Scientist: Which surface of the target does this antibody Fv cover?

Colleague: It covers several strands and neighbouring loops of the sporulation protein YlmC from Bacillota, where hydrophobic side chains lie among charged ones. All structures and binding effects here are computed, with none measured.

Scientist: The target sequence is: METRIAELRYKEVISVEDGARYGYVGDMEVDLETGQVKALIVPGRRRFFGLFGREEDKIIPWNAVKRFGEDIILVET

The starting Fv is: VH: EVQLVQSGAEVKKPGESLKISCKGSGYTDTYDPIGWVRQMPGKGLEWMGIIVIAVDFVRYSPSFQGQVTISADKSITTAYLQWSSLKASDTAMYYCARTKTQGERGFVDLWGQGTLVTVSS VL: DIVMTQTPLSSPVTLGQPASISCRSSQSLVSFLGYNKLSWLQQRPGQPPRLLIYEASNRYSGVPDRFSGSGAGTDFTLKISRVEAEDVGVYYCMQRVNGPHTFGGGTKVEIK

Backbone model:
Amino acid sequence: METRIAELRYKEVISVEDGARYGYVGDMEVDLETGQVKALIVPGRRRFFGLFGREEDKIIPWNAVKRFGEDIILVET
Amino acid sequence: EVQLVQSGAEVKKPGESLKISCKGSGYTDTYDPIGWVRQMPGKGLEWMGIIVIAVDFVRYSPSFQGQVTISADKSITTAYLQWSSLKASDTAMYYCARTKTQGERGFVDLWGQGTLVTVSS
Amino acid sequence: DIVMTQTPLSSPVTLGQPASISCRSSQSLVSFLGYNKLSWLQQRPGQPPRLLIYEASNRYSGVPDRFSGSGAGTDFTLKISRVEAEDVGVYYCMQRVNGPHTFGGGTKVEIK
């Protein structure tokens, strides 16, 4: 199954293990030598428009991804 | 009000099949995992597996893999637990439970009333 | 699997006195997001379990403030400050940091 990164950005990442909704995919890590996706990135939230810093990005290893739905990405982390 | 309503008690003989249900009523988000929990008579709780109805994703605890089938009917927001051939050792109370998937924190907050399954010769 | 060890197995308590239940895990219960994914459940006689405490120390809605949770990592405690007759039942800790989810063996609280 193939998709485009723009379509992933409409999907919310949900952990089946702890029930958390991590947020929307913002980026991905790709191994440039192999072309393999290594991780999905959910960007950290900005607090007060950056005045109080920004939470760290959530890095979701590709092997944690279990199911793609229309509106969600189900992960086990 | 949101509830998980399970099918009624069952009395069966070894070798018979059985399918019990857990229906969400009220607003139940089908992205919320529904788990099945066994409680053998006089014993503690055992997590059997989960289903995420919205995407038909099932995961079994290792000791229950191949022993039962977890499935769902999304159109009626119902999860199922199914045996193809019951054993006397399957005699237990079976609960379904919901993990609330809201915000960055989830928790198992809603339990069905339980389905007593009795398997005896 | 993460092993959850509860002590004591039985806690007979005089009405109005405190009770304390320990839960230890074989691995850290700190999730990907940094929260302790430890819950405490109460099962009254003949009833399904109900949630008391989530994430080690947060009381669930409608739970009396005599119930409190504490601890982190691998070592957790549930306290009932003044046991009432309605508190009779079995208490379980449960981890949700890794699959399969696992429960402690249970602690029976009863009035002596």

How do we name residues?

Colleague: Binder residues carry HC or LC, for heavy or light chain, and all others are the target's. Numbering is sequential along each chain, with no antibody scheme. Each step mutates the incumbent, the best design so far, and is compared with it.

Scientist: If we swap in HC Gly106→Phe, does the binder hold on any differently?

Colleague: Yes, its predicted hold is far weaker. This CDR-H3 glycine grazes Asp18 and Gly19, and the variant has no reliable placement. There is probably too little room for a ring.

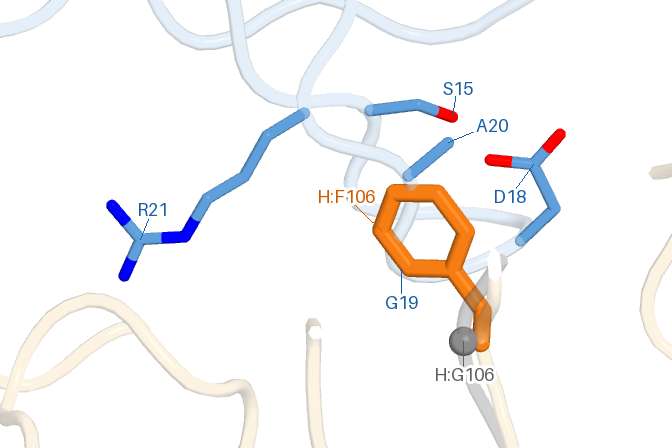
HC Gly106→Phe overlaid on the incumbent's pose near Asp18 and Gly19, with the old residue gray, the new orange and the target's blue. In every panel, a dashed line is a polar contact in that particular model; the description keeps to bonds found in a majority of the models.

Scientist: Suppose HC Ile50→Phe is introduced. What happens to binding?

Colleague: It is predicted to weaken sharply. The CDR-H2 isoleucine rests against Val16. Phenylalanine is also hydrophobic but may be too bulky, though the variant's pose is too uncertain to tell.

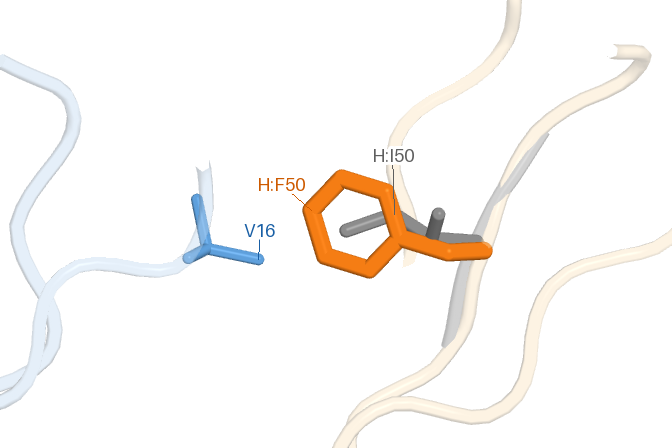
HC Ile50→Phe overlaid on the incumbent's pose beside Val16.

Scientist: My budget only covers variants that improve binding. Does LC Phe32→Pro qualify?

Colleague: It doesn't; predicted binding falls steeply. The CDR-L1 ring lies against Tyr22, Ile60 and Thr77. Proline removes that broad surface and constrains the backbone, and either could explain why no dependable pose emerges.

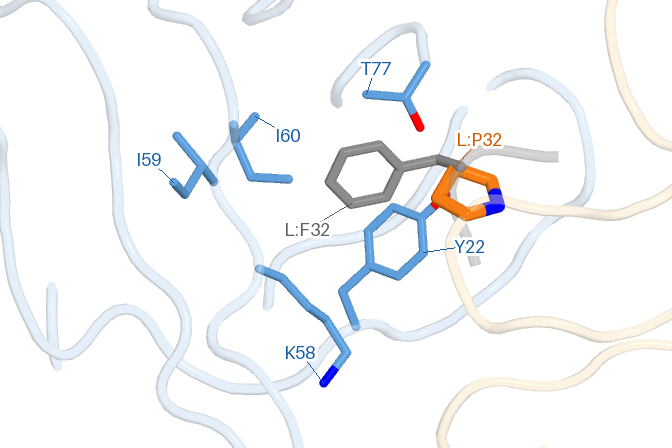
LC Phe32→Pro with Tyr22, Ile60 and Thr77.

Scientist: Does binding get worse or better with HC Arg59→Asn?

Colleague: Far worse, the prediction says. This CDR-H2 arginine forms salt bridges with Glu17 and Glu76. The variant cannot be placed with confidence, but a short, neutral asparagine presumably replaces neither.

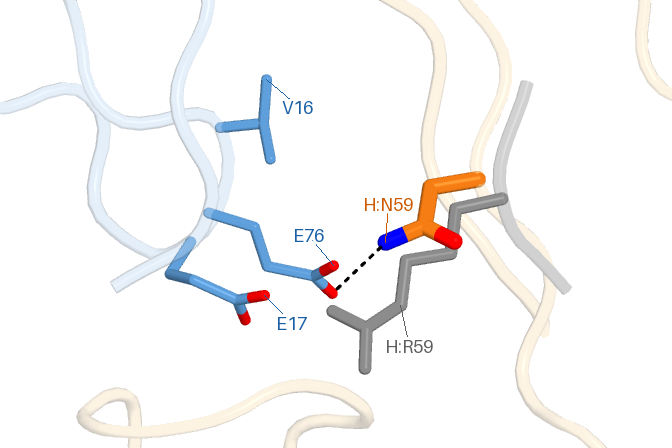
HC Arg59→Asn with Val16, Glu17 and Glu76.

Scientist: Assume HC Phe57→Tyr is introduced. Is binding predicted to drop?

Colleague: No, it's predicted to rise, and this becomes the incumbent. The CDR-H2 ring still lies against Lys66, Arg67 and Leu74, while its new hydroxyl hydrogen-bonds to Glu76, the likely source of the gain. Elsewhere, LC Ser31 meets Asp18 and LC Arg96 bonds to the Val16 backbone, while HC Val55 loses its backbone hydrogen bond to Arg67.

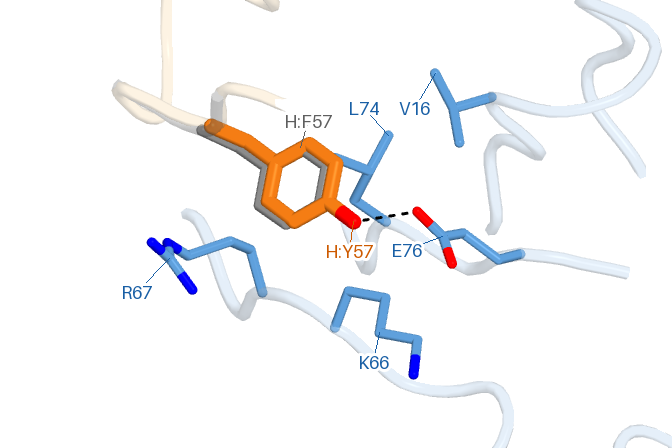
HC Phe57→Tyr with Lys66, Arg67, Leu74 and Glu76.

Scientist: If we swap in HC Val55→Leu and LC Val97→Tyr, does the hold change?

Colleague: Yes, the modelled hold is much poorer, with no trustworthy pose. HC Val55 in CDR-H2 sits against Arg67 and Ile72, while LC Val97 in CDR-L3 only brushes Glu17. Both replacements are larger, so crowding is plausible, but neither can be blamed alone.

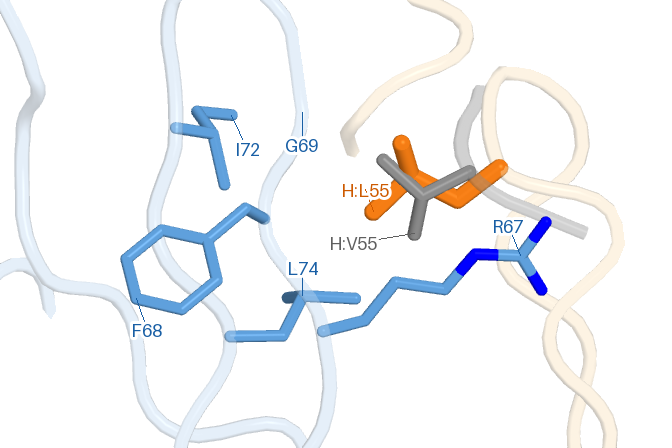
HC Val55→Leu with Arg67, Ile72 and Leu74.

Scientist: Suppose the next step is LC Gly99→Pro. What happens?

Colleague: Binding is expected to weaken. This CDR-L3 glycine hydrogen-bonds to Glu17 through its backbone. Proline touches Glu17 without that bond, and LC His101 also loses its bond to the Glu17 backbone. The rigid ring may distort the loop.

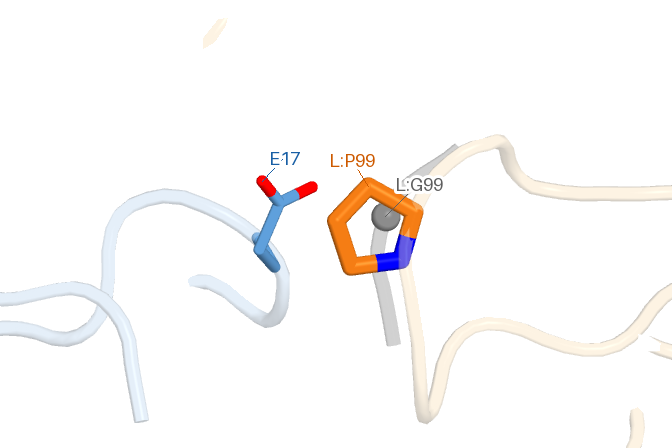
LC Gly99→Pro beside Glu17.

Scientist: Does HC Arg59→Leu qualify for my budget?

Colleague: It doesn't; computed binding goes far down. Leucine hardly reaches Glu76, and both salt bridges vanish. Together with the asparagine result, this suggests that the acidic patch needs a positive partner.

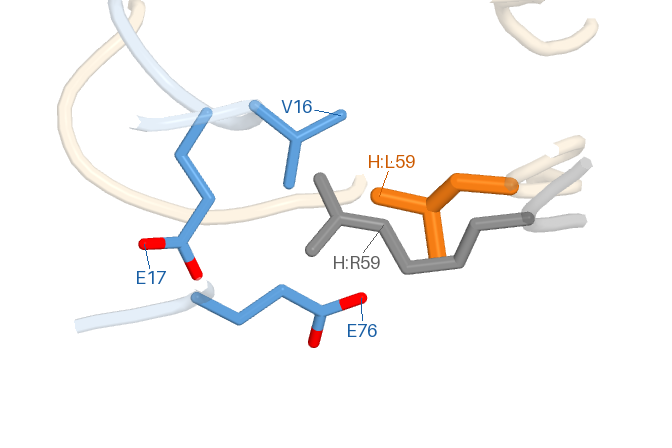
HC Arg59→Leu with Val16, Glu17 and Glu76.

Scientist: Is binding worse or better with LC His101→Asn?

Colleague: Neither, by prediction, so histidine stays. It hydrogen-bonds from CDR-L3 to the Glu17 backbone, and asparagine also bonds to that residue. One polar group apparently stands in for the other.

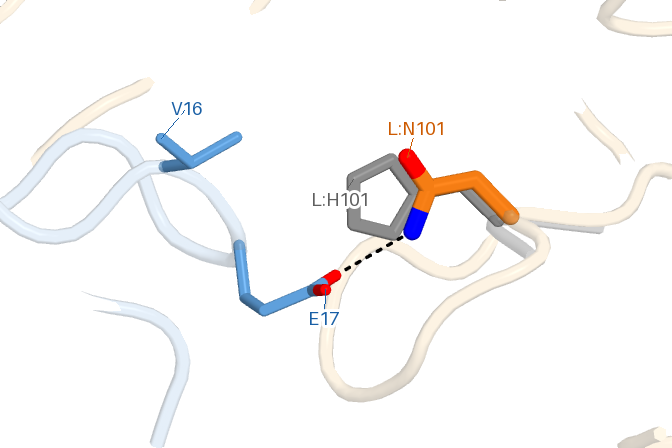
LC His101→Asn with Val16 and Glu17.

Scientist: Assume HC Asp56→Tyr goes in. Is binding predicted to drop?

Colleague: No, it's predicted to stay level, and the incumbent stands. The CDR-H2 aspartate only skims Arg67, whereas the tyrosine variant makes a backbone hydrogen bond to it. The ring itself seems to add little.

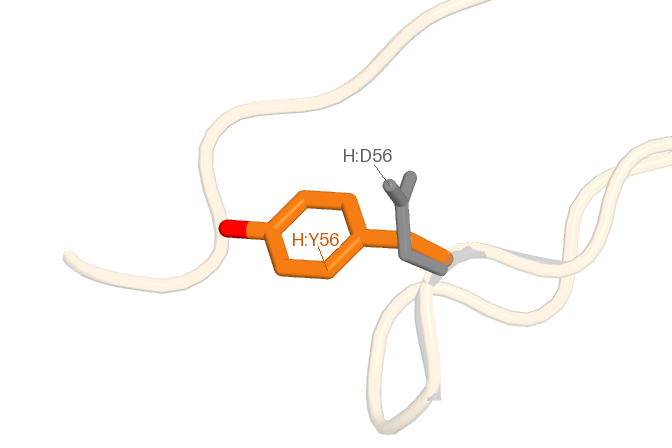
HC Asp56→Tyr, with no target residue close enough to draw.

Scientist: If we swap in HC Tyr57→Arg and LC Asn98→Gly, is the hold any different?

Colleague: Yes, it is predicted to loosen greatly, leaving the pose unresolved. Arginine gives up the ring against Leu74 and could bring positive charge beside Lys66 and Arg67. LC Asn98 scarcely contacts Glu17, but glycine might make CDR-L3 floppier, so either mutation could contribute.

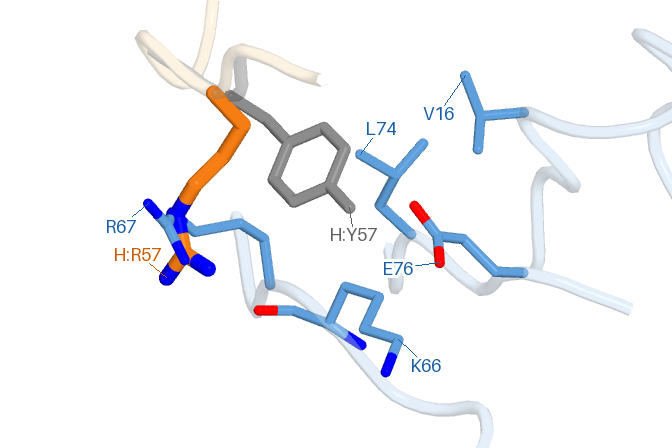
HC Tyr57→Arg overlaid on the incumbent's pose near Lys66, Arg67, Leu74 and Glu76.

Scientist: Suppose LC Ser31→Ile and LC Asn98→Asp come together. What happens?

Colleague: Modelled binding weakens severely, and no convincing pose appears. The CDR-L1 serine touches Asp18, and the asparagine lies just within reach of Glu17. Greasy bulk and added negative charge could both suit this acidic loop poorly, but their effects aren't separable.

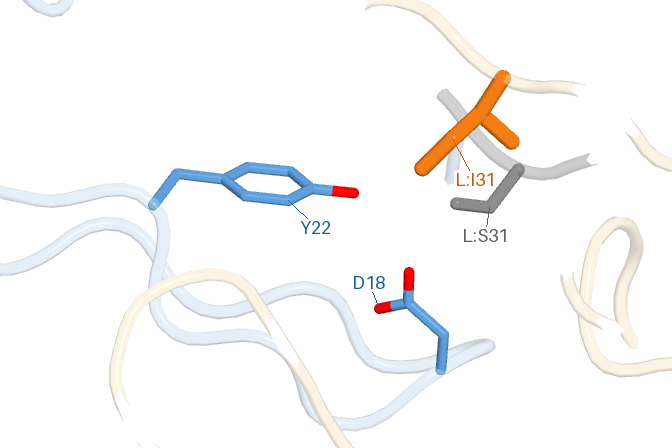
LC Ser31→Ile with Asp18 and Tyr22.

Scientist: Does LC Lys37→Arg earn a place in the budget?

Colleague: It doesn't; predicted binding is flat, so lysine stays. Arginine keeps this CDR-L1 position's contact with Asp18 and adds a salt bridge to it. The contacts don't explain why that brings no gain.

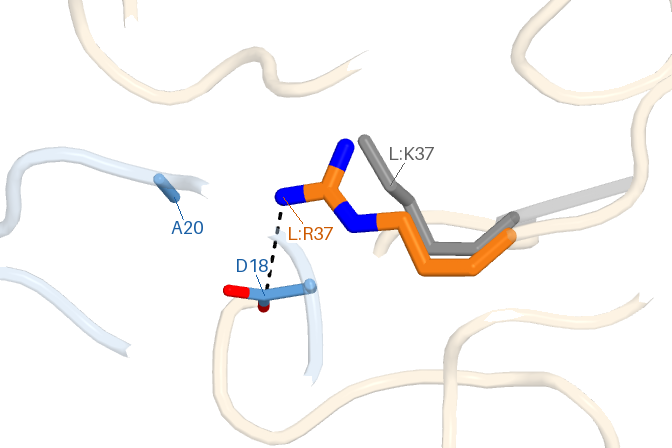
LC Lys37→Arg with Asp18 and Ala20.

Scientist: Can you tell me whether LC Gly99→Leu makes binding worse or better?

Colleague: Better, as modelled, and it joins HC Tyr57 in the incumbent. Leucine trades glycine's backbone hydrogen bond for packing against Glu17. HC Val55 and HC Asp56 gain backbone bonds to Arg67, although HC Arg59 loses its bridge to Glu17. Proline makes the same local trade and fares worse, so leucine may supply contact without straining the loop.

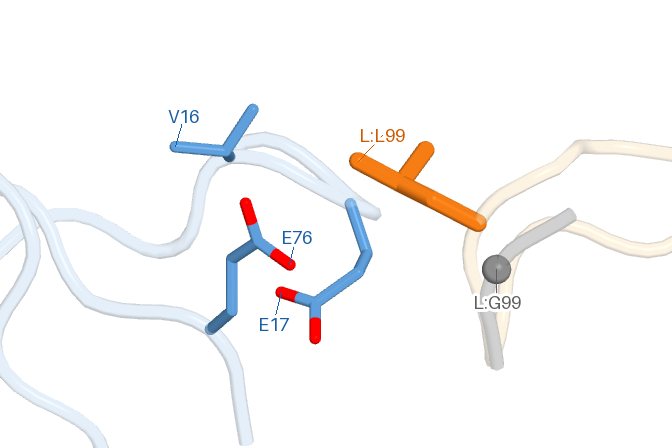
LC Gly99→Leu with Val16, Glu17 and Glu76.

Scientist: Assume HC Arg59→Lys is introduced. Is a drop predicted?

Colleague: No, binding is predicted to stay level, and arginine is retained. Lysine preserves the salt bridge to Glu76, though some hydrogen bonds elsewhere disappear. Set beside asparagine and leucine, this points to a long, positive side chain as what matters.

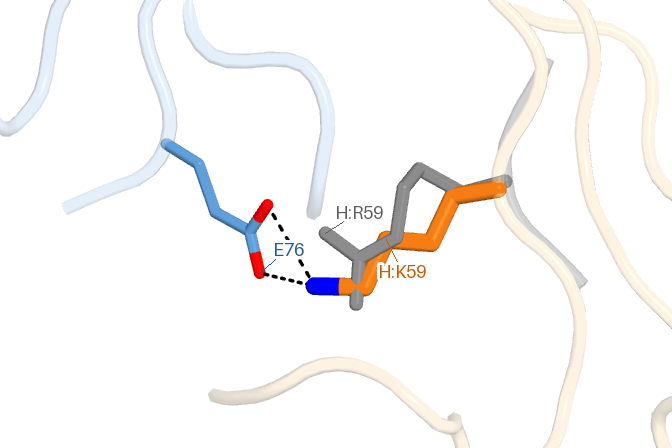
HC Arg59→Lys beside Glu76.

Scientist: If we swap in HC Val55→Trp and HC Glu104→Met, does the binder hold differently?

Colleague: Yes, its computed hold is far worse. Tryptophan reaches Ile14, Ile72 and Leu74, but HC Tyr31 loses contact with Ile72, and HC Val52 with Leu74. In CDR-H3, methionine lies against Tyr22 and Lys58, giving up glutamate's salt bridge to Lys58. Displaced neighbours, the lost charge pair or both may be responsible.

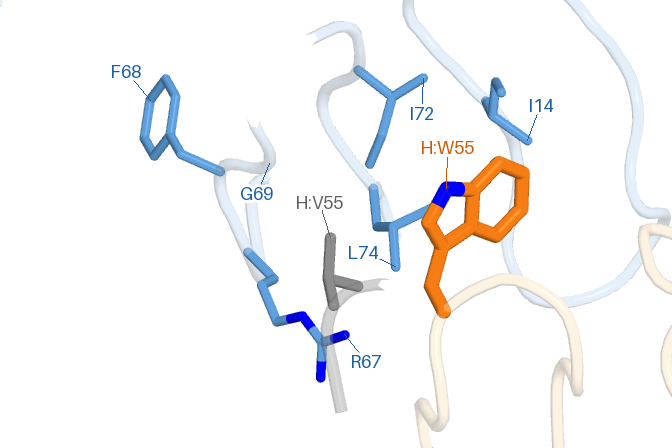
HC Val55→Trp with Ile14, Arg67, Ile72 and Leu74.

Scientist: Suppose HC Tyr31→Lys and LC Arg96→Ile are introduced. What happens to binding?

Colleague: It is predicted to improve, and both enter the incumbent. In CDR-H1, lysine replaces tyrosine's hydrogen bond to Asp71 with a salt bridge and lies along Ile14 and Ile72, despite the like charge of nearby Arg21. In CDR-L3, isoleucine stays against Asp18 but loses arginine's bond to its backbone. The new bridge is a plausible help, but neither mutation is isolated.

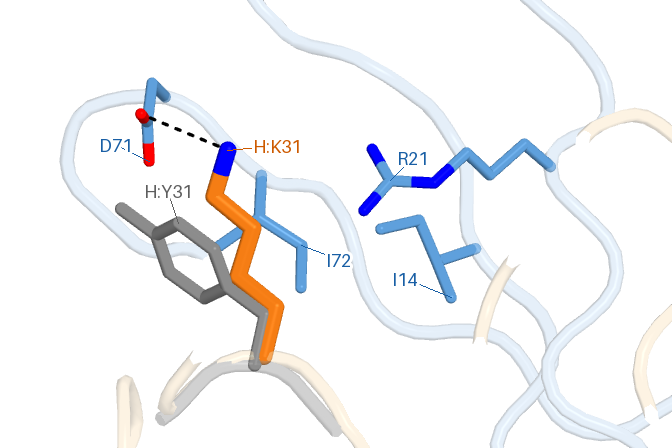
HC Tyr31→Lys with Ile14, Arg21, Asp71 and Ile72.

Scientist: Does HC Phe107→Lys qualify as an improvement worth paying for?

Colleague: It doesn't; expected binding is about the same, so phenylalanine stays. Either residue at this CDR-H3 position only grazes Asp18, and lysine forms no salt bridge, probably because it is poorly placed for one.

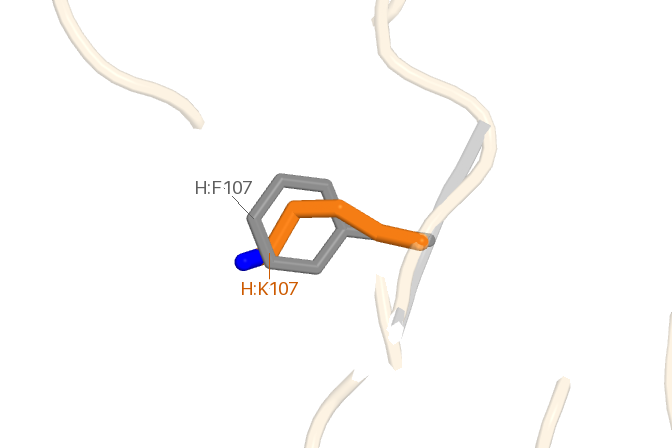
HC Phe107→Lys, with no target residue near enough to show.

Scientist: Which design is best overall?

Colleague: The one carrying HC Tyr31→Lys, HC Phe57→Tyr, LC Arg96→Ile and LC Gly99→Leu. It is predicted to bind far better than the start, with a confidently modelled interface.

Its sequence is: VH: EVQLVQSGAEVKKPGESLKISCKGSGYTDTKDPIGWVRQMPGKGLEWMGIIVIAVDYVRYSPSFQGQVTISADKSITTAYLQWSSLKASDTAMYYCARTKTQGERGFVDLWGQGTLVTVSS VL: DIVMTQTPLSSPVTLGQPASISCRSSQSLVSFLGYNKLSWLQQRPGQPPRLLIYEASNRYSGVPDRFSGSGAGTDFTLKISRVEAEDVGVYYCMQIVNLPHTFGGGTKVEIK

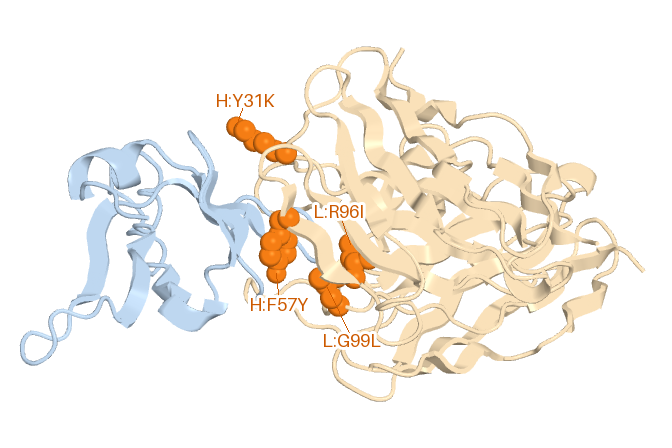
The final complex, with the target pale blue, the binder pale orange and side chains that differ from the start as orange spheres.

Scientist: So what does this target want from a binder?

Colleague: The predictions favor side chains that combine packing with a matched polar contact. In CDR-H2, that means tyrosine at HC 57, covering Leu74 and bonding to Glu76, with arginine or lysine at HC 59 pairing with the same glutamate. They also favor keeping phenylalanine at LC 32 against Tyr22 and placing leucine at LC 99 against Glu17, with histidine or asparagine bonding from LC 101. Lysine at HC 31, facing Asp71, and isoleucine at LC 96 are supported only as a pair.

They disfavor phenylalanine at HC 50 or HC 106, proline at LC 32 or LC 99, and a neutral residue at HC 59. Larger residues at HC 55 and loss of the charge at HC 104 also look risky, although that evidence comes only from paired mutations.